# Nanobody design against 5-hydroxyisourate hydrolase

The target was 5-hydroxyisourate hydrolase, an enzyme of uric acid breakdown, and the binder was a 115-residue nanobody (VHH).

Target sequence: MNTLSSHVLDTTAGAPASGIAITLTSPNGKRYEGETDEDGRCKTWGVERLAAGTYSLRFHCEEYLLFHHGKSFYPFVDIHFILEEDGGHYHVPLLISPFGFSSYRGS

Starting nanobody: EVQLVESGGGLVQTGDSLRLSCAASGSDISLDNVAWFRQAPGKQRELVARVVSEDSFEYADFAKVRFTISRDTAKQTVYLQMSSLRPEDTAVYYCAVEDEIRLYWGQGTQVTVSS

Predicted structure:
Amino acid sequence: MNTLSSHVLDTTAGAPASGIAITLTSPNGKRYEGETDEDGRCKTWGVERLAAGTYSLRFHCEEYLLFHHGKSFYPFVDIHFILEEDGGHYHVPLLISPFGFSSYRGS
Amino acid sequence: EVQLVESGGGLVQTGDSLRLSCAASGSDISLDNVAWFRQAPGKQRELVARVVSEDSFEYADFAKVRFTISRDTAKQTVYLQMSSLRPEDTAVYYCAVEDEIRLYWGQGTQVTVSS
Repeated sequence: MNTLSSHVLDTTAGAPASGIAITLTSPNGKRYEGETDEDGRCKTWGVERLAAGTYSLRFHCEEYLLFHHGKSFYPFVDIHFILEEDGGHYHVPLLISPFGFSSYRGS
Repeated sequence: EVQLVESGGGLVQTGDSLRLSCAASGSDISLDNVAWFRQAPGKQRELVARVVSEDSFEYADFAKVRFTISRDTAKQTVYLQMSSLRPEDTAVYYCAVEDEIRLYWGQGTQVTVSS
């Protein structure tokens, strides 16, 4: 069984992006909700452990980008990724700006 | 639960002035991080004016001469004074306030500027 965290960094501001709602979608379509804290981190989803399979995180970043930067090319950003059987802890961060983003598997 | 309610919009003619109000209700919130946005038909929301600090403001190019953002903490209200209105200012105007990590948006108020 696996655990999951995320971190949103605002690369335009050079600072964590707080208050970003994130929707975790499990392989069977069930949805869980998280939100980034003051440090831009999200560690809890209302579910303790995650089975293997294909997941997605939807980062609801539009309002954050509009408020902080006056514009956003993105209504949201979806990142799809695979959790393996007994893979342990996964960290899937998002680096975001009004017209660009990056994601990777972190630690 | 904080709610933001905009008012003061309406139908006006080119050259008119309007003052929009945005009242916060529920709990008092900090008005240090406030902004006005607008959304014209078929366009994305765009910044109109923002408070950067107590005496520092950011305005979109179209607004920097004609519009003024202000706030009244005692009344928990944010204002946008608009003058010399043009048809291209026709839009739904939204206020937004960030208090700690919470970002609040109002429902919007329609401003329509006729020729």

The site combined a helical stretch of the target, including Glu63, Leu66, Phe67 and His68, with a neighbouring patch of strand and loop around Ser18, Glu35 and Glu38. Residues are numbered sequentially along each chain, without an antibody numbering scheme.

All structures and binding effects here were computed, and none was measured. Each design was made by swapping residues in the incumbent, the best nanobody up to that point, and was compared with it.

## CDR2 and CDR3 against the helix

R50F+A96P changed the binder's Arg50 in CDR2, which hydrogen-bonded to the backbone of target Phe67, and Ala96 in CDR3, which packed against the same residue. The variant was predicted to be less able to bind, and its position on the target was uncertain. Phenylalanine's side chain cannot donate that hydrogen bond, and proline may have distorted the base of CDR3.

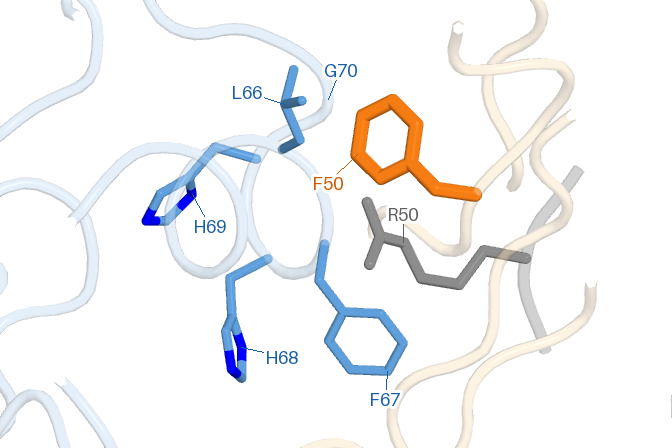
R50F near target Phe67 and His68, with the old side chain in gray, the new one in orange and target residues in blue. These views use one predicted model apiece and draw its polar contacts as dashes; the text goes by what most predictions agree on, which may be fewer bonds.

A96H+R102M+L103A altered CDR3, where Ala96 touched target Phe67, Arg102 formed a salt bridge with target Glu35, and Leu103 lay against target Glu63 and Phe67. This design was expected to bind far less tightly than the incumbent. No reliable complex emerged, but crowding at 96, loss of the charge pair and a cavity at 103 were all possible causes.

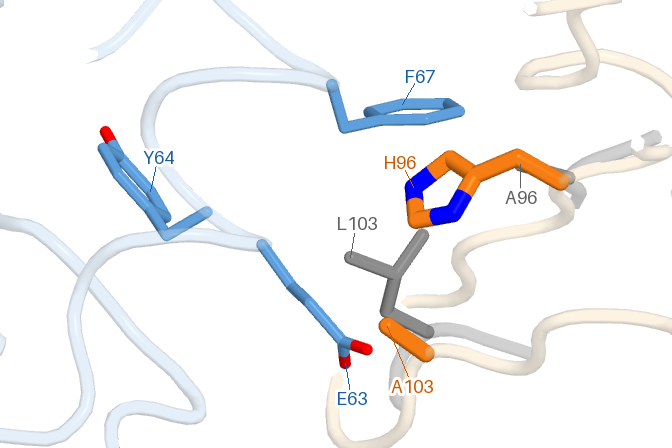
L103A and A96H, laid onto the earlier design's pose, beside target Glu63, Tyr64 and Phe67.

R50P+I101L+L103M replaced the backbone-binding Arg50, the helix-facing Leu103, and Ile101, which rested on target Ser18 and Glu38. Its predicted affinity trailed the incumbent's by a wide margin, and the binding mode was unresolved. The CDR3 swaps were chemically mild, so suspicion fell on proline, which removes the hydrogen-bond donor and suits a strand poorly.

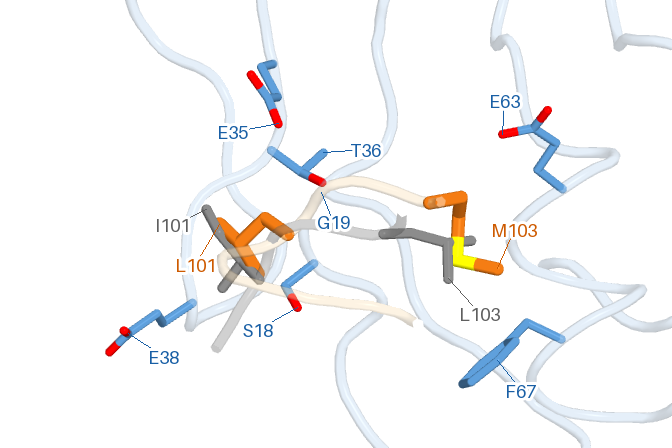
I101L and L103M among target Ser18, Glu38, Glu63 and Phe67.

V52I+E98R+R102K involved the binder's Val52, which had no lasting target contact, Glu98, which packed on target Phe67 and hydrogen-bonded to His68, and Arg102, the partner of target Glu35. The swaps weakened the modelled association and left no dependable pose. Reversing the charge at 98 or shortening the reach at 102 could have been responsible.

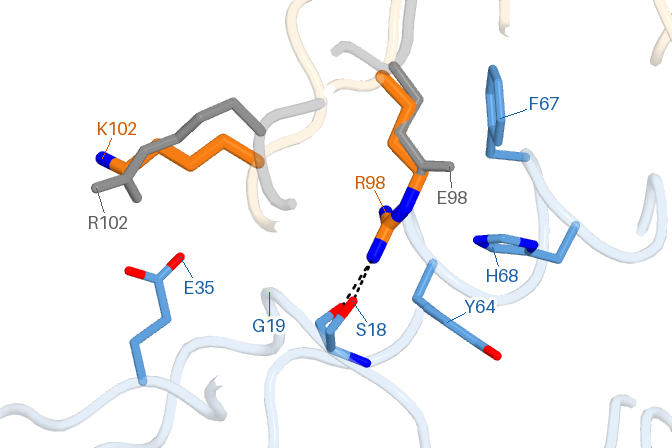
E98R and R102K with target Ser18, Glu35, Phe67 and His68.

N33D+L103F changed Asn33 in CDR1 and Leu103 in CDR3, both of which packed against target Phe67. Computed binding was worse than the incumbent's, with no trustworthy placement. Aspartate may have put a poorly solvated charge beside the aromatic ring, and phenylalanine may have been too bulky at 103.

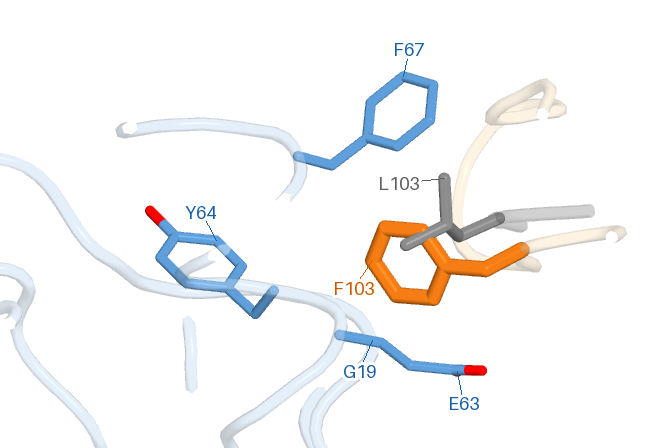
L103F next to target Glu63, Tyr64 and Phe67.

V97Y+R102Y put tyrosines in place of Val97, which only grazed target Phe67, and Arg102, which paired with target Glu35. The binder was thought to be much less able to bind, and it could not be docked with confidence. The salt bridge was no longer possible, and a large ring at 97 may have disturbed the loop's own packing.

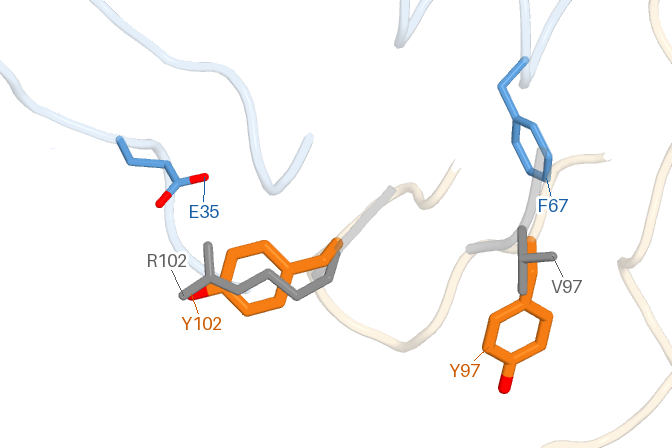
R102Y and V97Y with target Glu35 and Phe67.

N33S+A96Y+L103Y swapped the binder's Asn33, Ala96 and Leu103, all neighbours of target Phe67. The variant was expected to bind far more weakly than the incumbent. Its pose was undetermined, though the added tyrosines plausibly filled the space that the target's ring needed.

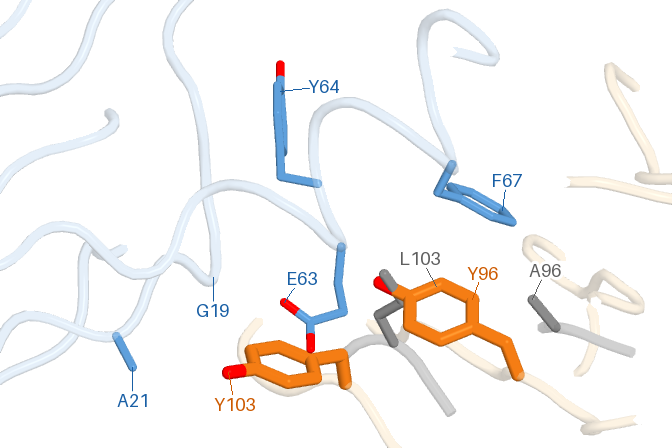
L103Y and A96Y around target Glu63, Tyr64 and Phe67.

## The rim of the Phe67 pocket

I29V+E98K changed Ile29, a CDR1 residue with no steady hold on the target, and Glu98, which contacted target Phe67 and His68. Predicted affinity roughly equalled the incumbent's, and the swaps were not kept. Val29 stayed out of contact. Lys98 packed on Phe67 and His68 and hydrogen-bonded to target Ser18, while the binder's Ile101 lost its packing on that serine. The gains and losses may have cancelled.

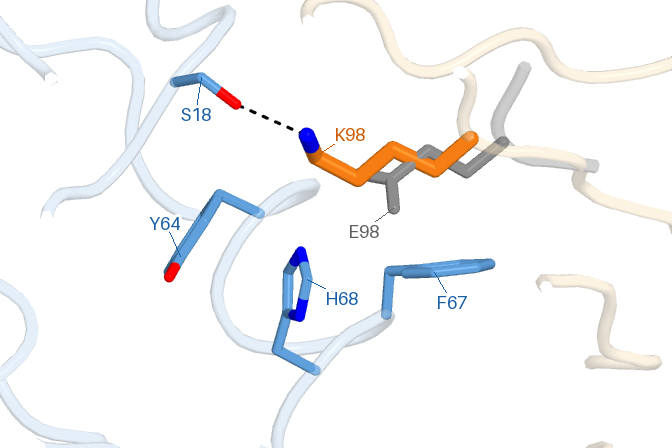
E98K beside target Ser18, Phe67 and His68.

E98L+L103I replaced the same glutamate along with Leu103, which lay on target Glu63 and Phe67. The pair strengthened the predicted association, and this design became the incumbent. Leu98 packed on Phe67 without the hydrogen bond to His68, and Ile103 kept the leucine's partners. Elsewhere the binder's Leu47 reached target Gly70 and Ile101 reached target Gly19, while Ala35 left Phe67 and Arg45 lost its salt bridge to Glu63. A more hydrophobic wall around the ring probably outweighed the lost polar contacts, although neither swap was tested alone.

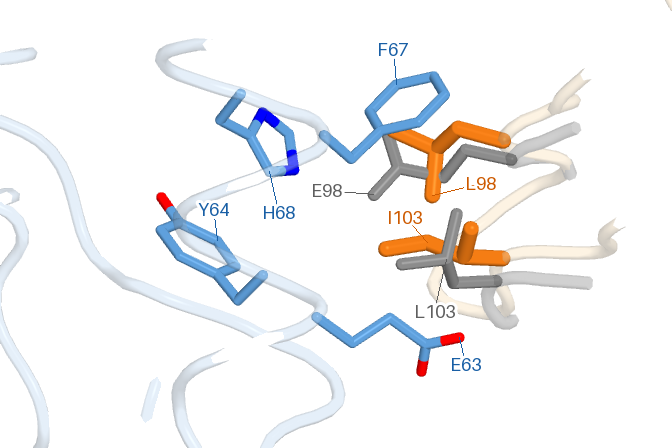
L103I and E98L against target Glu63, Tyr64, Phe67 and His68.

R50T+I103Y altered Arg50, now hydrogen-bonded to the backbone of target His68, and the newly installed Ile103 on Glu63 and Phe67. Modelled binding was far worse than the incumbent's. Tyr103 kept that packing, added target Tyr64 and hydrogen-bonded to His68, and the binder's Ala35 returned to Phe67. However, Thr50 made no steady contact, and Ile101 slipped off target Ser18. The extra contacts apparently could not make up for the lost backbone anchor or the strain of fitting a larger ring.

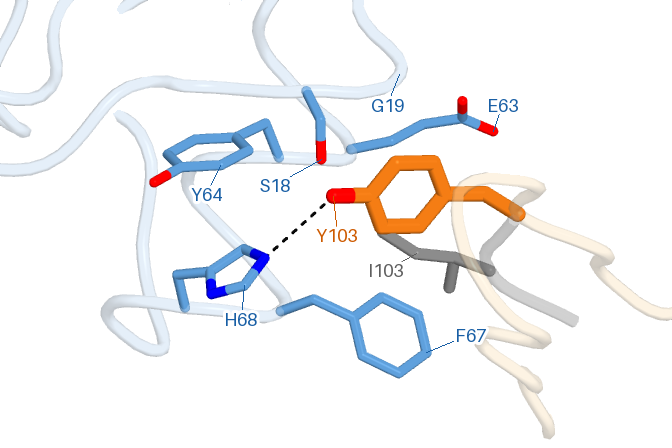
I103Y among target Glu63, Tyr64, Phe67 and His68.

## CDR1 and the contact with Glu35

N33Q+R102H exchanged Asn33, on target Phe67, and Arg102, salt-bridged to target Glu35. The resulting binder was predicted to be better able to bind and took over as the incumbent. Gln33 still packed on Phe67, and His102 both hydrogen-bonded to Glu35 and packed against it. A compact ring may have served this spot better than a flexible charged chain, or the longer glutamine may have fitted Phe67 more closely. Either way, the salt bridge was dispensable.

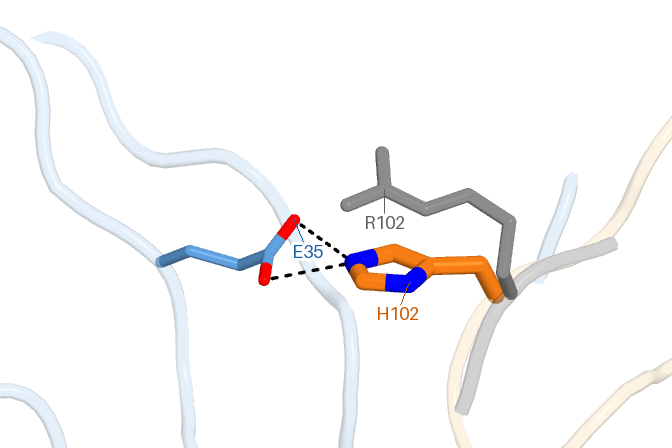
R102H facing target Glu35.

I29V+V34A+L98K changed the non-contacting Ile29, Val34, which brushed target Phe67, and Leu98, which packed on it. This design was expected to bind less tightly than the incumbent. Neither Val29 nor Ala34 held a contact, and Lys98 lay against Phe67 and His68. The binder's Gln33 left Phe67, and Ile101 left target Ser18 and Gly19. Its Glu100 gained a backbone hydrogen bond to Ser18 but came close to the like-charged target Glu38. Looser packing and charge repulsion were the likely costs.

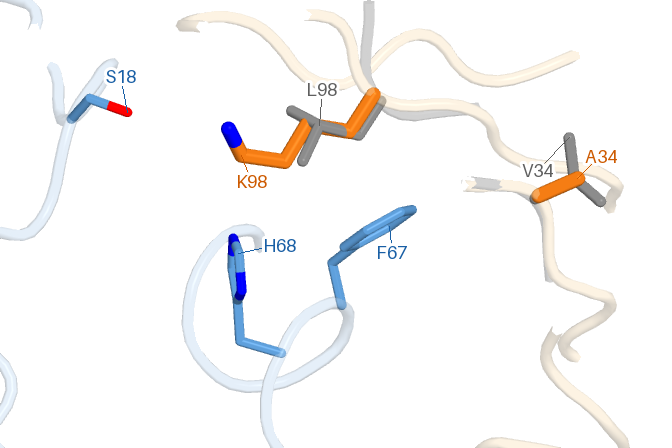
L98K and V34A near target Ser18, Phe67 and His68.

V97L+H102Y enlarged Val97, at the fringe of target Phe67, and His102, which bonded to target Glu35. Computed affinity fell far below the incumbent's, and no credible pose was found. As with V97Y+R102Y, a bigger residue at 97 came together with tyrosine at 102, so the poor fit could have arisen at either position.

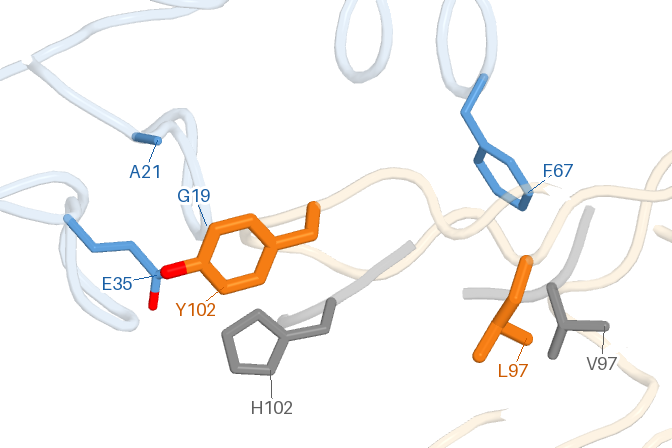
H102Y and V97L, laid onto the earlier design's pose, with target Glu35 and Phe67.

## The periphery and the CDR3 tip

D32N+V34A+F57I swapped the binder's Asp32 and Phe57, neither in steady contact with the target, and Val34, which skimmed target Phe67. The swaps did not appreciably alter the predicted association, and the incumbent stayed. Asn32 and Ile57 remained out of contact, Ala34 still skimmed the ring, and Arg50 added packing on target His68. This suggested that V34A was tolerable and had not been the main liability in I29V+V34A+L98K.

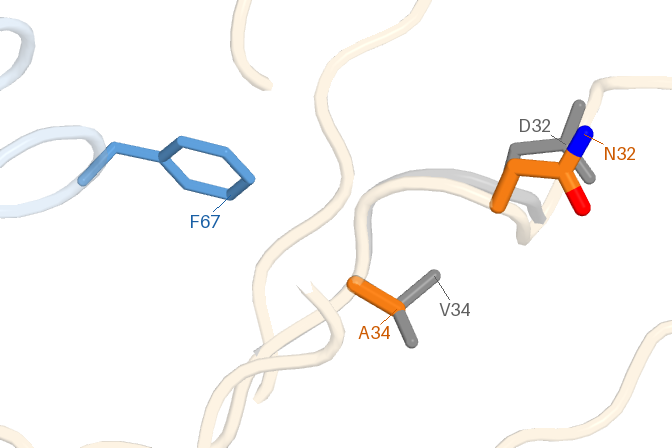
V34A and D32N with target Phe67.

D28T+F57I+D99H changed Asp28, Phe57 and Asp99, one in each CDR and none with a persistent target contact. Predicted binding was better than the incumbent's, and all three swaps were carried forward. The new residues made no steady contacts either, so the interface offered no direct explanation. Removing two negative charges may have eased the approach to a glutamate-rich site, or the loops may have been better shaped for binding.

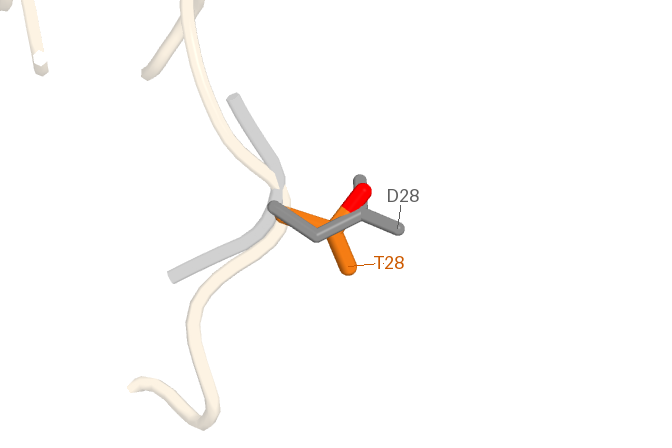
D28T, with no target residue close enough to be drawn.

V34T+I101V altered Val34, marginal to target Phe67, and Ile101, which covered target Ser18, Gly19 and Glu38. The variant was thought to be less able to bind. Thr34 stayed marginal, while Val101 kept Ser18 and Gly19 but no longer reached Glu38. The shorter side chain probably cost useful packing, though a polar threonine at 34 may also have contributed.

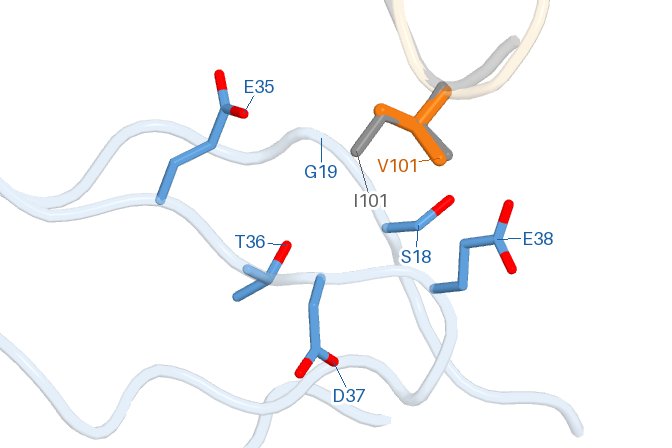
I101V beside target Ser18, Gly19 and Glu38.

## The side chains enclosing Phe67

Q33E+L98P+I103T replaced the binder's Gln33, Leu98 and Ile103, each of which packed on target Phe67. This design was expected to bind far less tightly than the incumbent. Pro98 and Thr103 still met the ring, but Glu33 hardly did. The binder's Trp105 lost its hydrogen bond to target Glu63 and gained packing on Leu66. A smaller, more polar lining probably suited Phe67 poorly, and proline may have bent the loop.

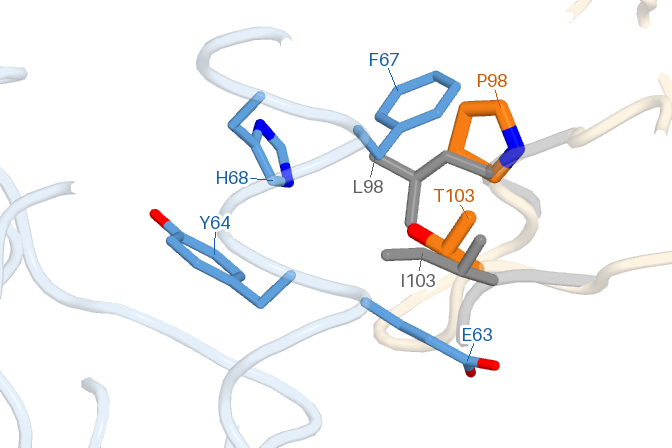
I103T and L98P around target Glu63, Phe67 and His68.

L98R+I103P again changed the leucine and isoleucine resting on target Phe67. Predicted affinity lagged far behind the incumbent's. Arg98 hydrogen-bonded to target Ser18, including its backbone, and to His68, and it packed on Phe67 and His68. The binder's Arg50 and Trp105 gained packing on Phe67 and Leu66, respectively. Pro103, however, left Phe67 and only brushed target Gly19 and Glu63. The new hydrogen bonds seemingly did not compensate for opening that side of the pocket.

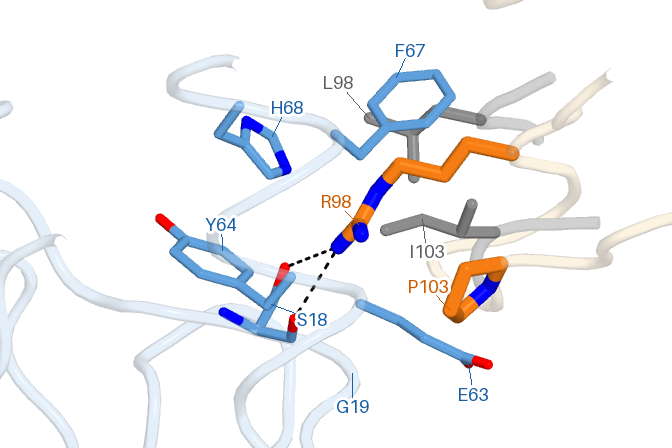
L98R and I103P with target Ser18, Glu63, Phe67 and His68.

R50F+I103L swapped Arg50, which by then hydrogen-bonded to the backbone of target Phe67 and His68, and Ile103, which packed on Phe67. The pair greatly weakened the modelled association and left the pose uncertain. Leucine had been workable at 103 in the starting nanobody, so loss of the arginine was the likelier cause, though it was not isolated.

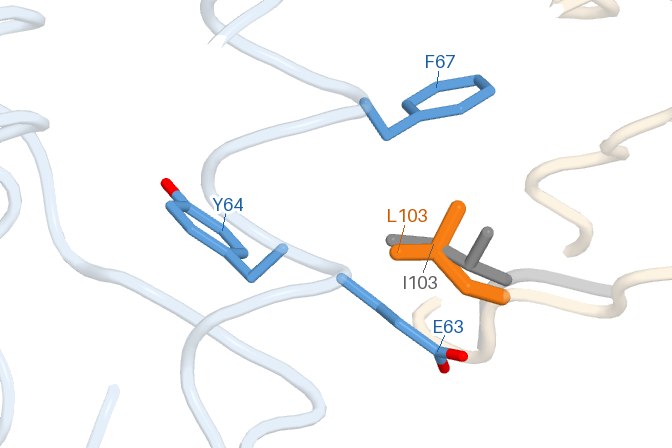
I103L next to target Glu63, Tyr64 and Phe67.

## The best design and what the target favored

The best design overall was the incumbent established by D28T+F57I+D99H, which also carried E98L+L103I and N33Q+R102H. It was predicted to bind far better than the starting nanobody, with a confidently modelled interface.

Final nanobody: EVQLVESGGGLVQTGDSLRLSCAASGSTISLDQVAWFRQAPGKQRELVARVVSEDSIEYADFAKVRFTISRDTAKQTVYLQMSSLRPEDTAVYYCAVLHEIHIYWGQGTQVTVSS

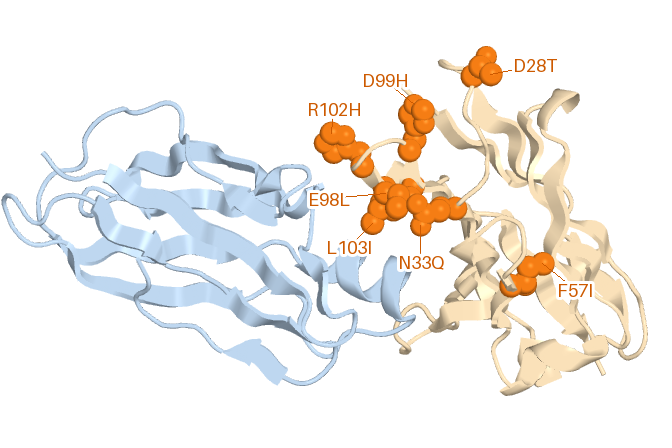
The whole final complex, with the target in pale blue, the binder in pale orange and the side chains that differ from the start as orange spheres.

The predictions favored a snug, largely hydrophobic enclosure for target Phe67, formed by the binder's Gln33, Phe37, Ala96, Leu98 and Ile103. That meant a neutral amide at 33, a small residue at 96 and medium-sized aliphatic side chains at 98 and 103. Along the same helix, Arg50 hydrogen-bonded to the target backbone, Trp105 to target Glu63, and Leu47 packed on target Gly70. Every design that gave up Arg50 was predicted to bind worse.

On the neighbouring patch, the predictions favored isoleucine at 101, long enough to span target Ser18, Gly19 and Glu38, and histidine at 102 against target Glu35. Shedding acidic residues outside the contact surface may also have helped.

Because the swaps came in groups, the things to avoid remain inferences. The predictions went against designs with proline at 50, 96, 98 or 103, aromatic rings at 96 or 103, larger residues at 97, tyrosine at 102, or an acid at 33. Extra hydrogen bonds did not rescue predicted binding when the backbone anchor or the packing around Phe67 was lost.